Biochemist: The target is a uracil-DNA glycosylase family protein from Catonella, possibly just one domain of it: MTKYSFPPLINSSAKILILGSLPGEESLKQAQYYAHPRNAFWKIMFTVFNEAYSEDYSVKCELLLKNHIALWDMVHSGNREGSLDSDIKNEIPNDIEGLLNEYQSISTILLNGKKAEAMYRRYFNQIPVHTITLPSTSPANARVTFTEKLNFWKDALSF

The starting minibinder is: SPAEEERRYEALQQLLGQFYEEMEAEGKSPTFAAFQAFLRRKFKDDPELAQQFGNMPEAFDNN

Predicted starting complex, target first:
């Protein structure tokens, strides 16, 4: 079965593009970026921008857009043979270069985890946009504590 | 339930595929806002589908 990722969350004011590898299963089931309750992404974002945490997805999206942050993932589509990310075959990358050409205000890419970094280097190594790889916000990344993740993400989002 | 979650997953994948086909046919760049508008239209036209996704249309409303 073909698995599709989300279109980008973005507006014309975007300065930072955050890239994951592909949406998790819970995110796809809810049609929301980073929907898994143990994913640190949203807690980090509300903390960095000093706003009260909200479960409302429209509030989450507005938090990012008003702070000039866009979201996307590296994978556009692939063939899913199981429930794990390692089961994705024949992956087709999103056109990151095309997005950057359309949204030229983006000056920095934040890569959410090593898999996103590896895919970015494989397909878009030639693009001269500043990139920072950050510890994955996924609950599978248990080696890095929330406080450590927060510190890395906060430093990268301070401009 | 797991069965309901798998049906939602499969239905969303079909909707994403249809959305990308529609965007390509219209020569438009897909965005999450456009996908939200697409979903609102689909859920309006098929209330049974909307019920399968709970309050998903409300979660995509632009304030």
């Amino acid at each position: 079965m073909t698995k599709y990722s989300f279109p980008p969350l973005i507006n014309s004011s975007a300065k930072i593009l955050i890239l994951g590898s592909l949406p998790g299963e819970e995110s796809l089931k809810q049609a929301q970026y980073y929907a898994h309750p143990r994913n640190a992404f949203w807690k980090i974002m509300f903390t960095v921008f000093n706003e009260a945490y909200s479960e409302d997805y429209s509030v989450k999206c507005e938090l990012l857009l008003k702070n000039h942050i866009a979201l996307w993932d590296m994978v556009h589509s692939g063939n899913r043979e199981g429930s794990l990310d390692s089961d994705i075959k024949n992956e087709i990358p999103n056109d990151i270069e095309g997005l950057l050409n359309e949204y030229q205000s983006i000056s920095t890419i934040l890569l959410n985890g090593k898999k996103a970094e590896a895919m970015y280097r494989r397909y878009f190594n030639q693009i001269p946009v500043h990139t920072i790889t950050l510890p994955s916000t996924s609950p599978a990344n248990a080696r890095v504590t929330f406080t450590e993740k927060l510190n890395f993400w906060k430093d990268a989002l301070s401009f | 339930s797991p069965a309901e979650e798998e049906r939602r997953y499969e239905a969303l994948q079909q909707l994403l595929g249809q959305f990308y086909e529609e965007m390509e046919a219209e020569g438009k760049s897909p965005t999450f806002a456009a996908f939200q508008a697409f979903l609102r239209r689909k859920f309006k036209d098929d209330p049974e589908l909307a019920q399968q996704f709970g309050n998903m249309p409300e979660a995509f409303d632009n304030n």

Where do they meet?

Structural biologist: The binder's first helix runs along target L28, K29 and A31 and the N-terminal stretch from M1 to P7. From its second helix, F32 reaches a hydrophobic patch formed by target F6, L9, Y33 and Y57. All structures and changes in binding here are computed, not measured. Each trial is compared with the template, the best design so far.

Biochemist: The first trial is A59V, at a loop alanine that grazes target S58. Which is predicted to bind more tightly, variant or template?

Structural biologist: Neither; they look equivalent. Valine only brushes target A31, Q32 and Y57, probably burying too little surface to matter. The template stays.

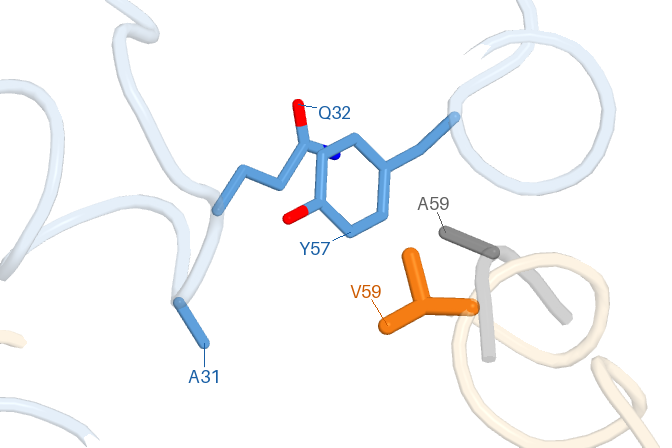
A59V near target A31, Q32 and Y57, with the old side chain gray, the new one orange and target residues blue. Dashes in these pictures mark polar contacts in a single prediction; the text goes by what most predictions agree on, which may be fewer bonds.

Biochemist: P2, at the start of the first helix, has no persistent target contact. Would you expect P2A to destabilise the complex?

Structural biologist: No, predicted stability is about the same. Alanine makes no lasting contact either. A salt bridge appears between binder E6 and target R80, without evident benefit, and we keep proline.

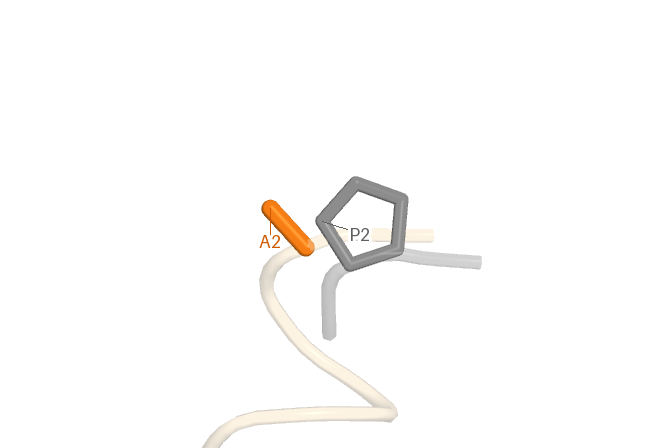
P2A, with no target residue near enough to draw.

Biochemist: Now E5Q, Y9N and Y20A together. E5 forms a salt bridge with target K29. Y9 lies against target L28, K29 and R80, hydrogen-bonding to R80. Y20 rests on target Y4, P7 and H76 and hydrogen-bonds to the S5 backbone. True or false: predicted binding weakens.

Structural biologist: True, and greatly. No reliable bound arrangement emerges. Removing a charge and two aromatic rings plausibly strips support from both ends of the helix, though I can't apportion the blame.

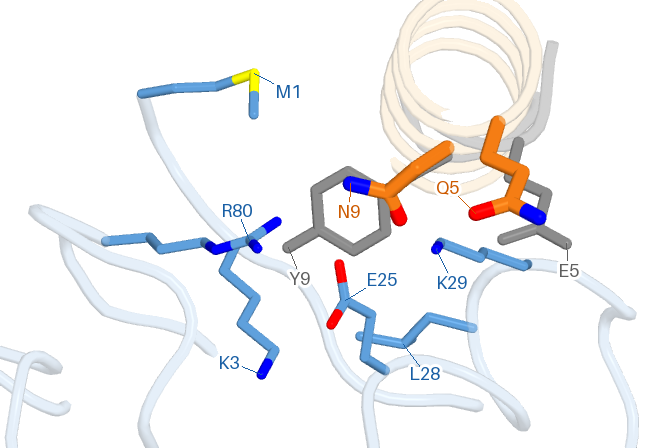
Y9N and E5Q overlaid on the template's pose, near target E25, L28, K29 and R80.

Biochemist: Say we engineer in Y9F, L12Q and L16I. Besides that tyrosine, this changes L12, which touches target L28 and A31, and L16, which touches target Y4. Gain, loss or no real change?

Structural biologist: A large predicted loss, with the binder's placement uncertain. Glutamine brings a polar amide to a greasy surface, and isoleucine branches closer to the backbone than leucine. Either could disturb packing, but neither is tested alone.

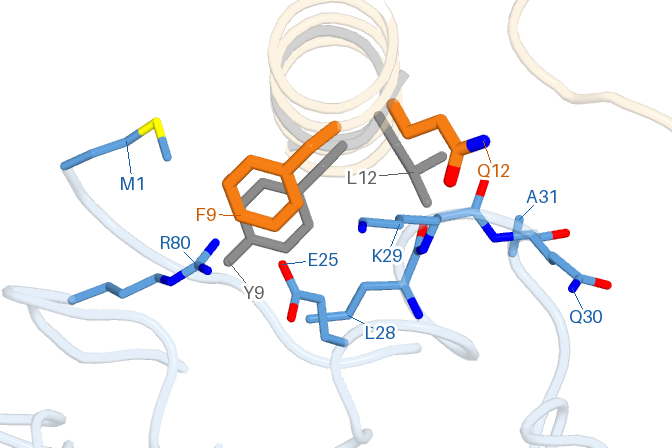
Y9F and L12Q overlaid on the template's pose, near target L28, K29, A31 and R80.

Biochemist: E5 pairs with target K29, R8 grazes that same lysine, and E10 lies against target M1. Is binding lost with E5K, R8H and E10Q?

Structural biologist: Yes, predicted binding declines. K5 and H8 only skim target K29, while Q10 still meets target M1. Replacing a salt bridge with two positive charges is the likeliest cause, although the other mutations may contribute.

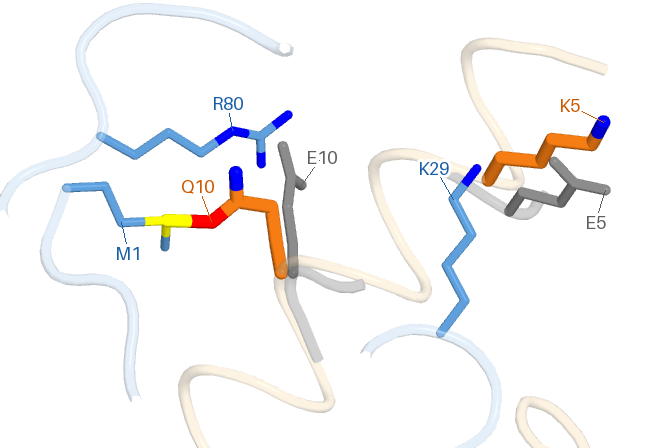
E5K and E10Q with target M1, K29 and R80.

Biochemist: Take L12F alone, replacing the leucine against target L28 and A31. Does the variant or the template bind more tightly?

Structural biologist: The template, by prediction. Phenylalanine keeps target A31 and reaches F6 but gives up L28, and binder Y9 loses its hydrogen bond to target R80. Both residues are hydrophobic, so I suspect the rigid ring is a poorer shape for this spot.

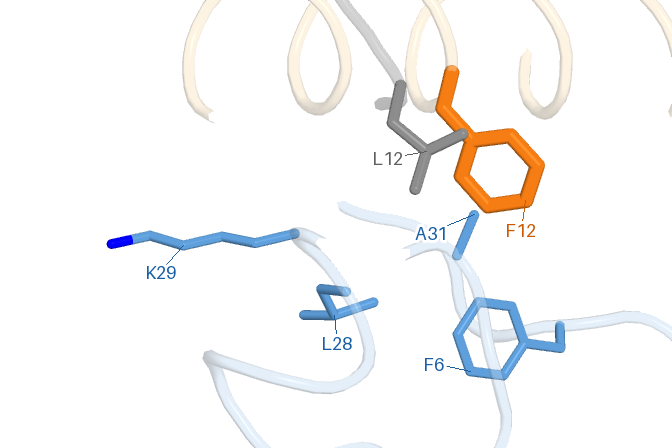
L12F among target F6, L28, K29 and A31.

Biochemist: Would E5D, Y9F and L12D destabilise the complex? The original residues cover target L28, K29, A31 and R80.

Structural biologist: Yes, it is likely far less stable, and the binder can't be placed with confidence. Aspartate at 12 would put a charge against nonpolar side chains, while at 5 it shortens the reach toward target K29. Those are suspects rather than isolated causes.

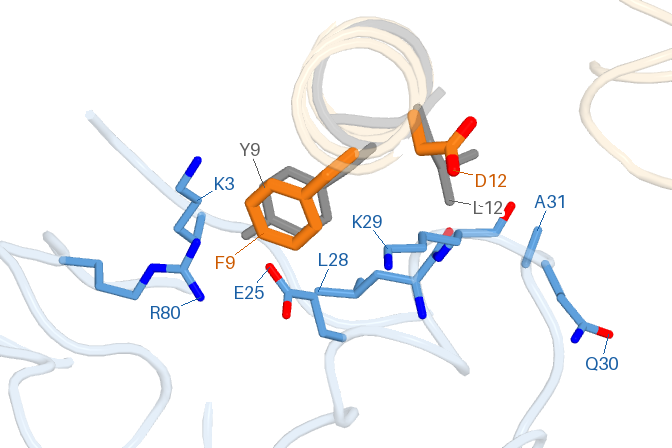
Y9F and L12D near target L28, K29, A31 and R80.

Biochemist: Loop residue D61 makes only glancing contact with target S58. True or false: D61E binds less tightly.

Structural biologist: False; predicted binding is roughly equal. Glutamate keeps the charge and finds no regular partner, suggesting a peripheral position. The starting design is still the template.

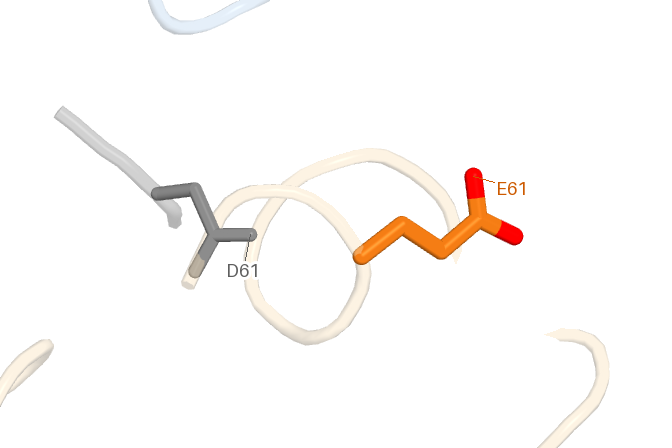
D61E with the old binder overlaid on the new pose and no target residue close enough to show.

Biochemist: Suppose we combine L12N, T31F and F53I. L12 sits on target L28 and A31, loop residue T31 skims target P7, P8, I10 and Y103, and F53 in the third helix has no lasting target contact. Gain, loss or no change?

Structural biologist: A large predicted loss. The binder shifts. F31 settles against target P8, W72, L99, E102 and Y103, and binder A59 reaches target Y57. But N12 retains only target A31, and several contacts disappear: binder Y9's hydrogen bond to target R80, Q13 against target K3, and F32 against target F6. The new packing apparently can't repay the disruption, whichever mutation causes it.

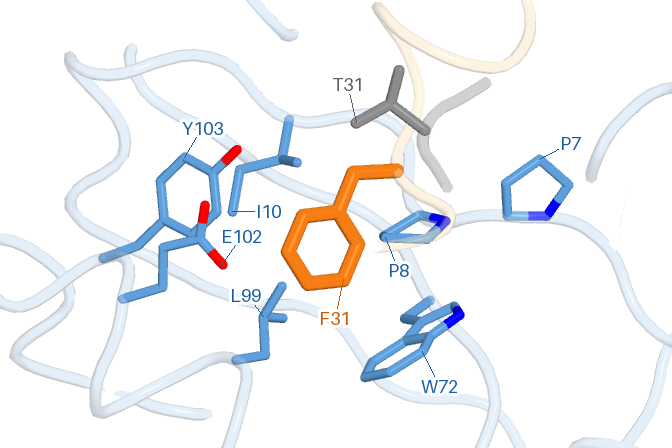
T31F near target P8, I10, W72, L99, E102 and Y103.

Biochemist: Next are Y9Q, F32K and F60W. Y9 covers target L28, K29 and R80. F32 occupies the hydrophobic patch, with a backbone hydrogen bond to target P8, and F60 has no consistent partner. Is binding lost?

Structural biologist: Yes, predicted binding falls sharply, leaving no trustworthy pose. Burying lysine among target F6, L9, Y33 and Y57 should be costly, though losing the ring at binder position 9 could matter too.

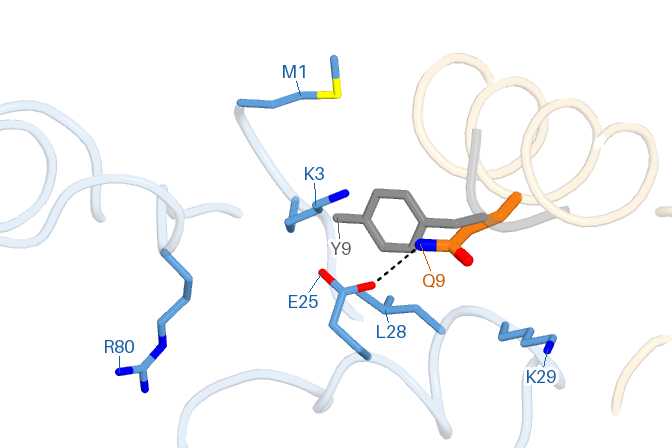
Y9Q near target E25, L28, K29 and R80.

Biochemist: Compare T31I with the template, whose threonine just brushes target P7, P8, I10 and Y103. Which binds more tightly?

Structural biologist: The T31I variant is predicted to, and it becomes the template. Isoleucine makes firm contact with target I10. It keeps threonine's branched shape but trades the hydroxyl for hydrocarbon, which probably suits that neighbour. Binder Y9's hydrogen bond to target R80 disappears here too, so that bond seems dispensable.

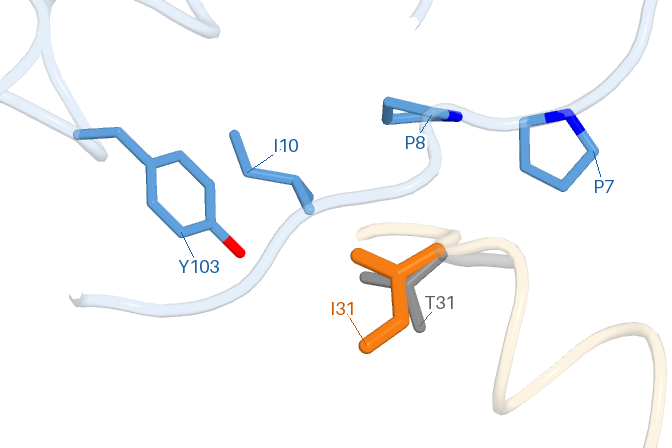
T31I with target P7, P8, I10 and Y103.

Biochemist: Q13 lies against target K3 and hydrogen-bonds to the backbone of target Y4. Would you expect Q13W to destabilise the complex?

Structural biologist: No, stability likely stays the same. Tryptophan spreads over target M1, K3, Y4, L28 and R80, and binder Y9 picks up target E25 and L84. The extra packing may simply offset the lost hydrogen bond. Glutamine stays.

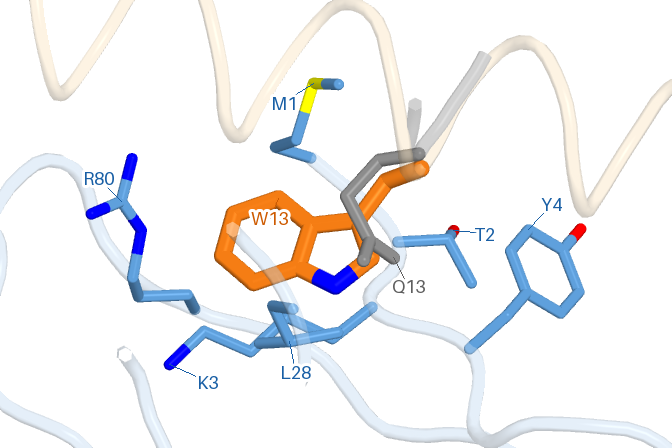
Q13W with target M1, K3, Y4, L28 and R80.

Biochemist: One helical turn along, L16 rests on target Y4. True or false: L16W binds less tightly than the template.

Structural biologist: True; predicted binding is far weaker, with no convincing docked position. This single mutation suggests that position 16 is tightly enclosed, and that an indole ring stops the helix from seating.

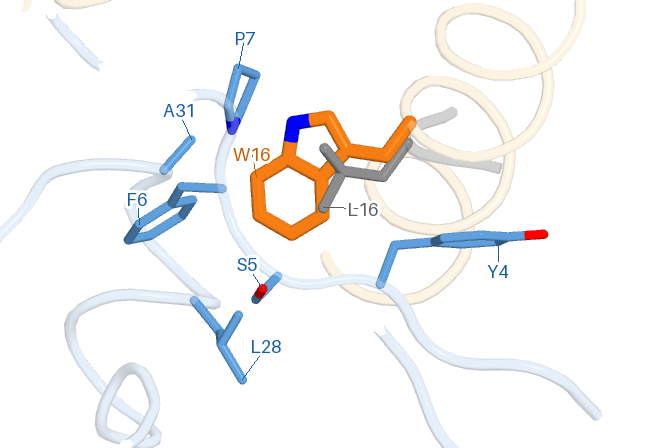
L16W near target Y4, F6, P7, L28 and A31.

Biochemist: Say we make Y9F by itself. In this template the tyrosine contacts target L28 and K29. Gain, loss or no real change?

Structural biologist: No real change is predicted, so tyrosine remains. Phenylalanine keeps both contacts and adds target M1 and R80. The ring seems to matter more than the hydroxyl, which points toward the accompanying mutations in the earlier Y9F combinations, although those used a different template.

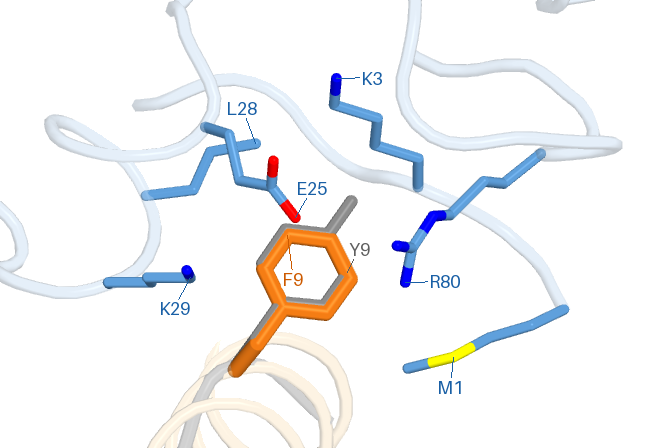
Y9F with target M1, L28, K29 and R80.

Biochemist: Consider L12M, S29E and F60Q. L12 touches target L28 and A31, loop residue S29 hydrogen-bonds to target E102, and F60 now grazes target A31. Is binding lost?

Structural biologist: No, predicted binding improves, and all three enter the template. M12 keeps target L28 and A31. E29 lies against target Y103 and hydrogen-bonds to it, despite the nearby negative charge of target E102. Q60 has no stable contact. Binder Y9 also gains target E25, and binder F35 gains target F6. Methionine's flexible hydrophobic chain or the new Y103 contact could explain the gain, but no variant separates them.

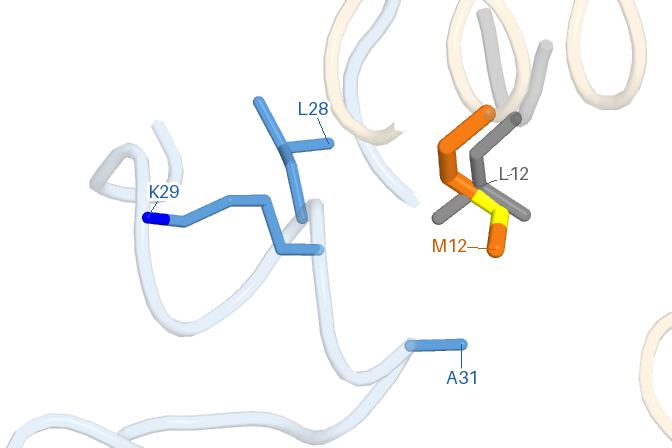
L12M beside target L28, K29 and A31.

Biochemist: Now P30M, F32M and P57M. P30 brushes target P7 and P8, F32 nestles among target F6, P7, L9, Y33 and Y57, and P57 skims target Q32. Which binds more tightly, variant or template?

Structural biologist: The prediction favors the template. M32 keeps its backbone hydrogen bond to target P8 but loses P7 and Y57. M30 remains marginal, M57 has no steady partner, and binder E29 stops packing against target Y103. Methionine probably fills the patch less completely than a ring, and removing the prolines may loosen the loops.

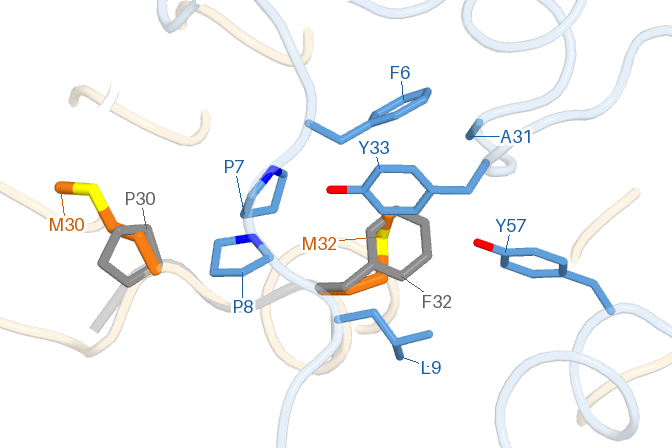
F32M and P30M near target F6, P7, P8, L9, Y33 and Y57.

Biochemist: F35, in the second helix, covers target F6 and P7. Would F35L destabilise the complex?

Structural biologist: No, it is likely about as stable. Leucine holds on to target P7, although both it and binder L16 lose target F6. A smaller hydrophobic residue seems adequate here, but the template keeps phenylalanine.

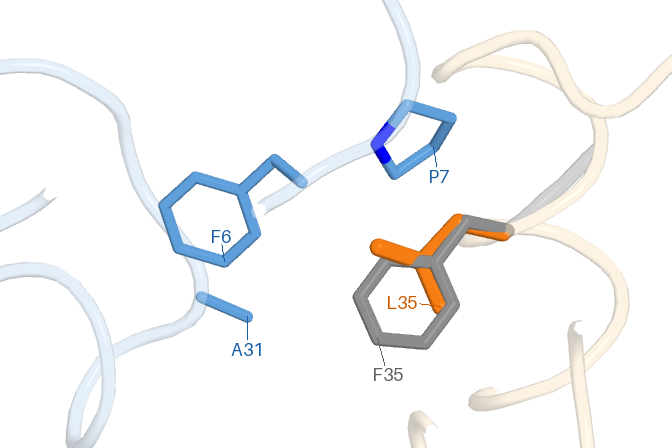
F35L with target F6, P7 and A31.

Biochemist: E10 touches target M1, Q13 meets target K3 and the Y4 backbone, and P30 grazes target P7 and P8. True or false: E10T, Q13R and P30Q together weaken binding.

Structural biologist: True, severely so in the prediction, and no dependable pose is found. Removing an acid and adding arginine near target K3 and R80 could cause repulsion. Threonine also favors helices less, and the loop loses a proline, so the cause is unresolved.

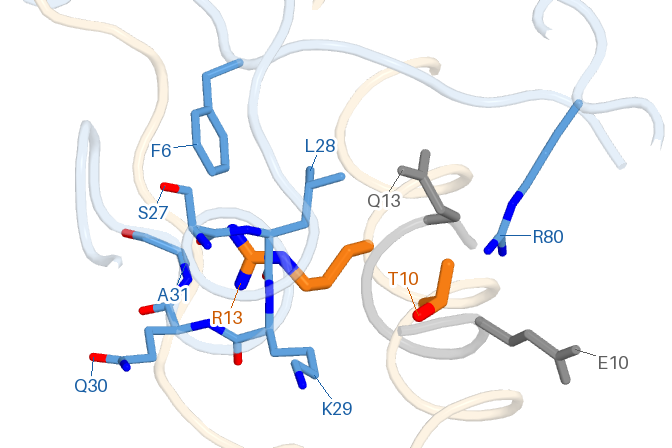
Q13R and E10T overlaid on the template's pose, with target F6, L28, K29, A31 and R80.

Biochemist: Say we introduce A34N, at a second-helix alanine with no regular target contact. Gain, loss or no real change?

Structural biologist: No real change is predicted. Asparagine doesn't engage the target either, which probably explains it. The template stands.

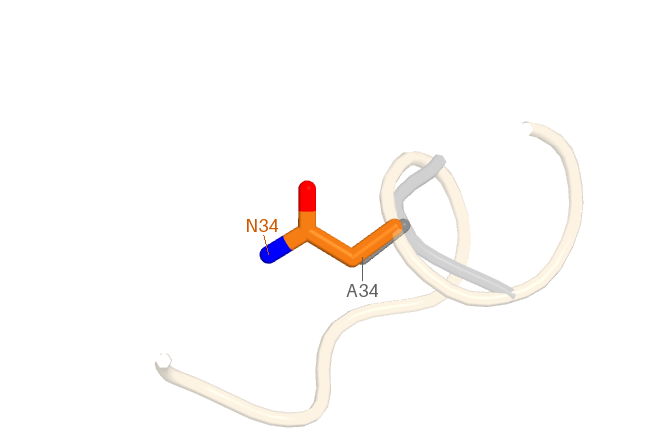
A34N, with no target residue within drawing range.

Biochemist: Which design comes out best overall?

Structural biologist: The one carrying L12M, S29E, T31I and F60Q. It is predicted to bind far better than the start, with a confidently modelled interface: SPAEEERRYEAMQQLLGQFYEEMEAEGKEPIFAAFQAFLRRKFKDDPELAQQFGNMPEAQDNN

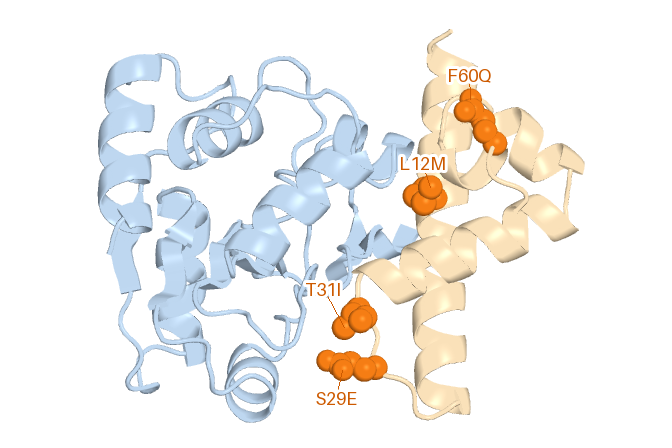
The whole final complex, with the target pale blue, the binder pale orange and side chains that differ from the start as orange spheres.

Biochemist: So what does this target want from a binder?

Structural biologist: The predictions favor a closely fitted hydrophobic face. On the binder's first helix, that means an aromatic ring at 9, methionine or leucine at 12 against target L28 and A31, and leucine at 16 against target Y4 and F6. F19 and Y20 cover target P7, though neither is tested alone. Further along, they favor isoleucine at 31 for target I10, phenylalanine at 32 for the hydrophobic patch, and phenylalanine or leucine at 35.

Around that face, the favored design has acids at 5 and 6 for target K29 and R80, glutamine at 13 for the target's Y4 backbone, and glutamate at 29 for target Y103. The predictions argue against phenylalanine at 12 and tryptophan at 16. Less certainly, since the evidence comes from combinations, they disfavor polar or charged residues at 9, 12 and 32, and positive charges at 5 and 13. The mutations tried at 2, 34, 59 and 61 make little difference, and extra contacts alone don't ensure tighter predicted binding.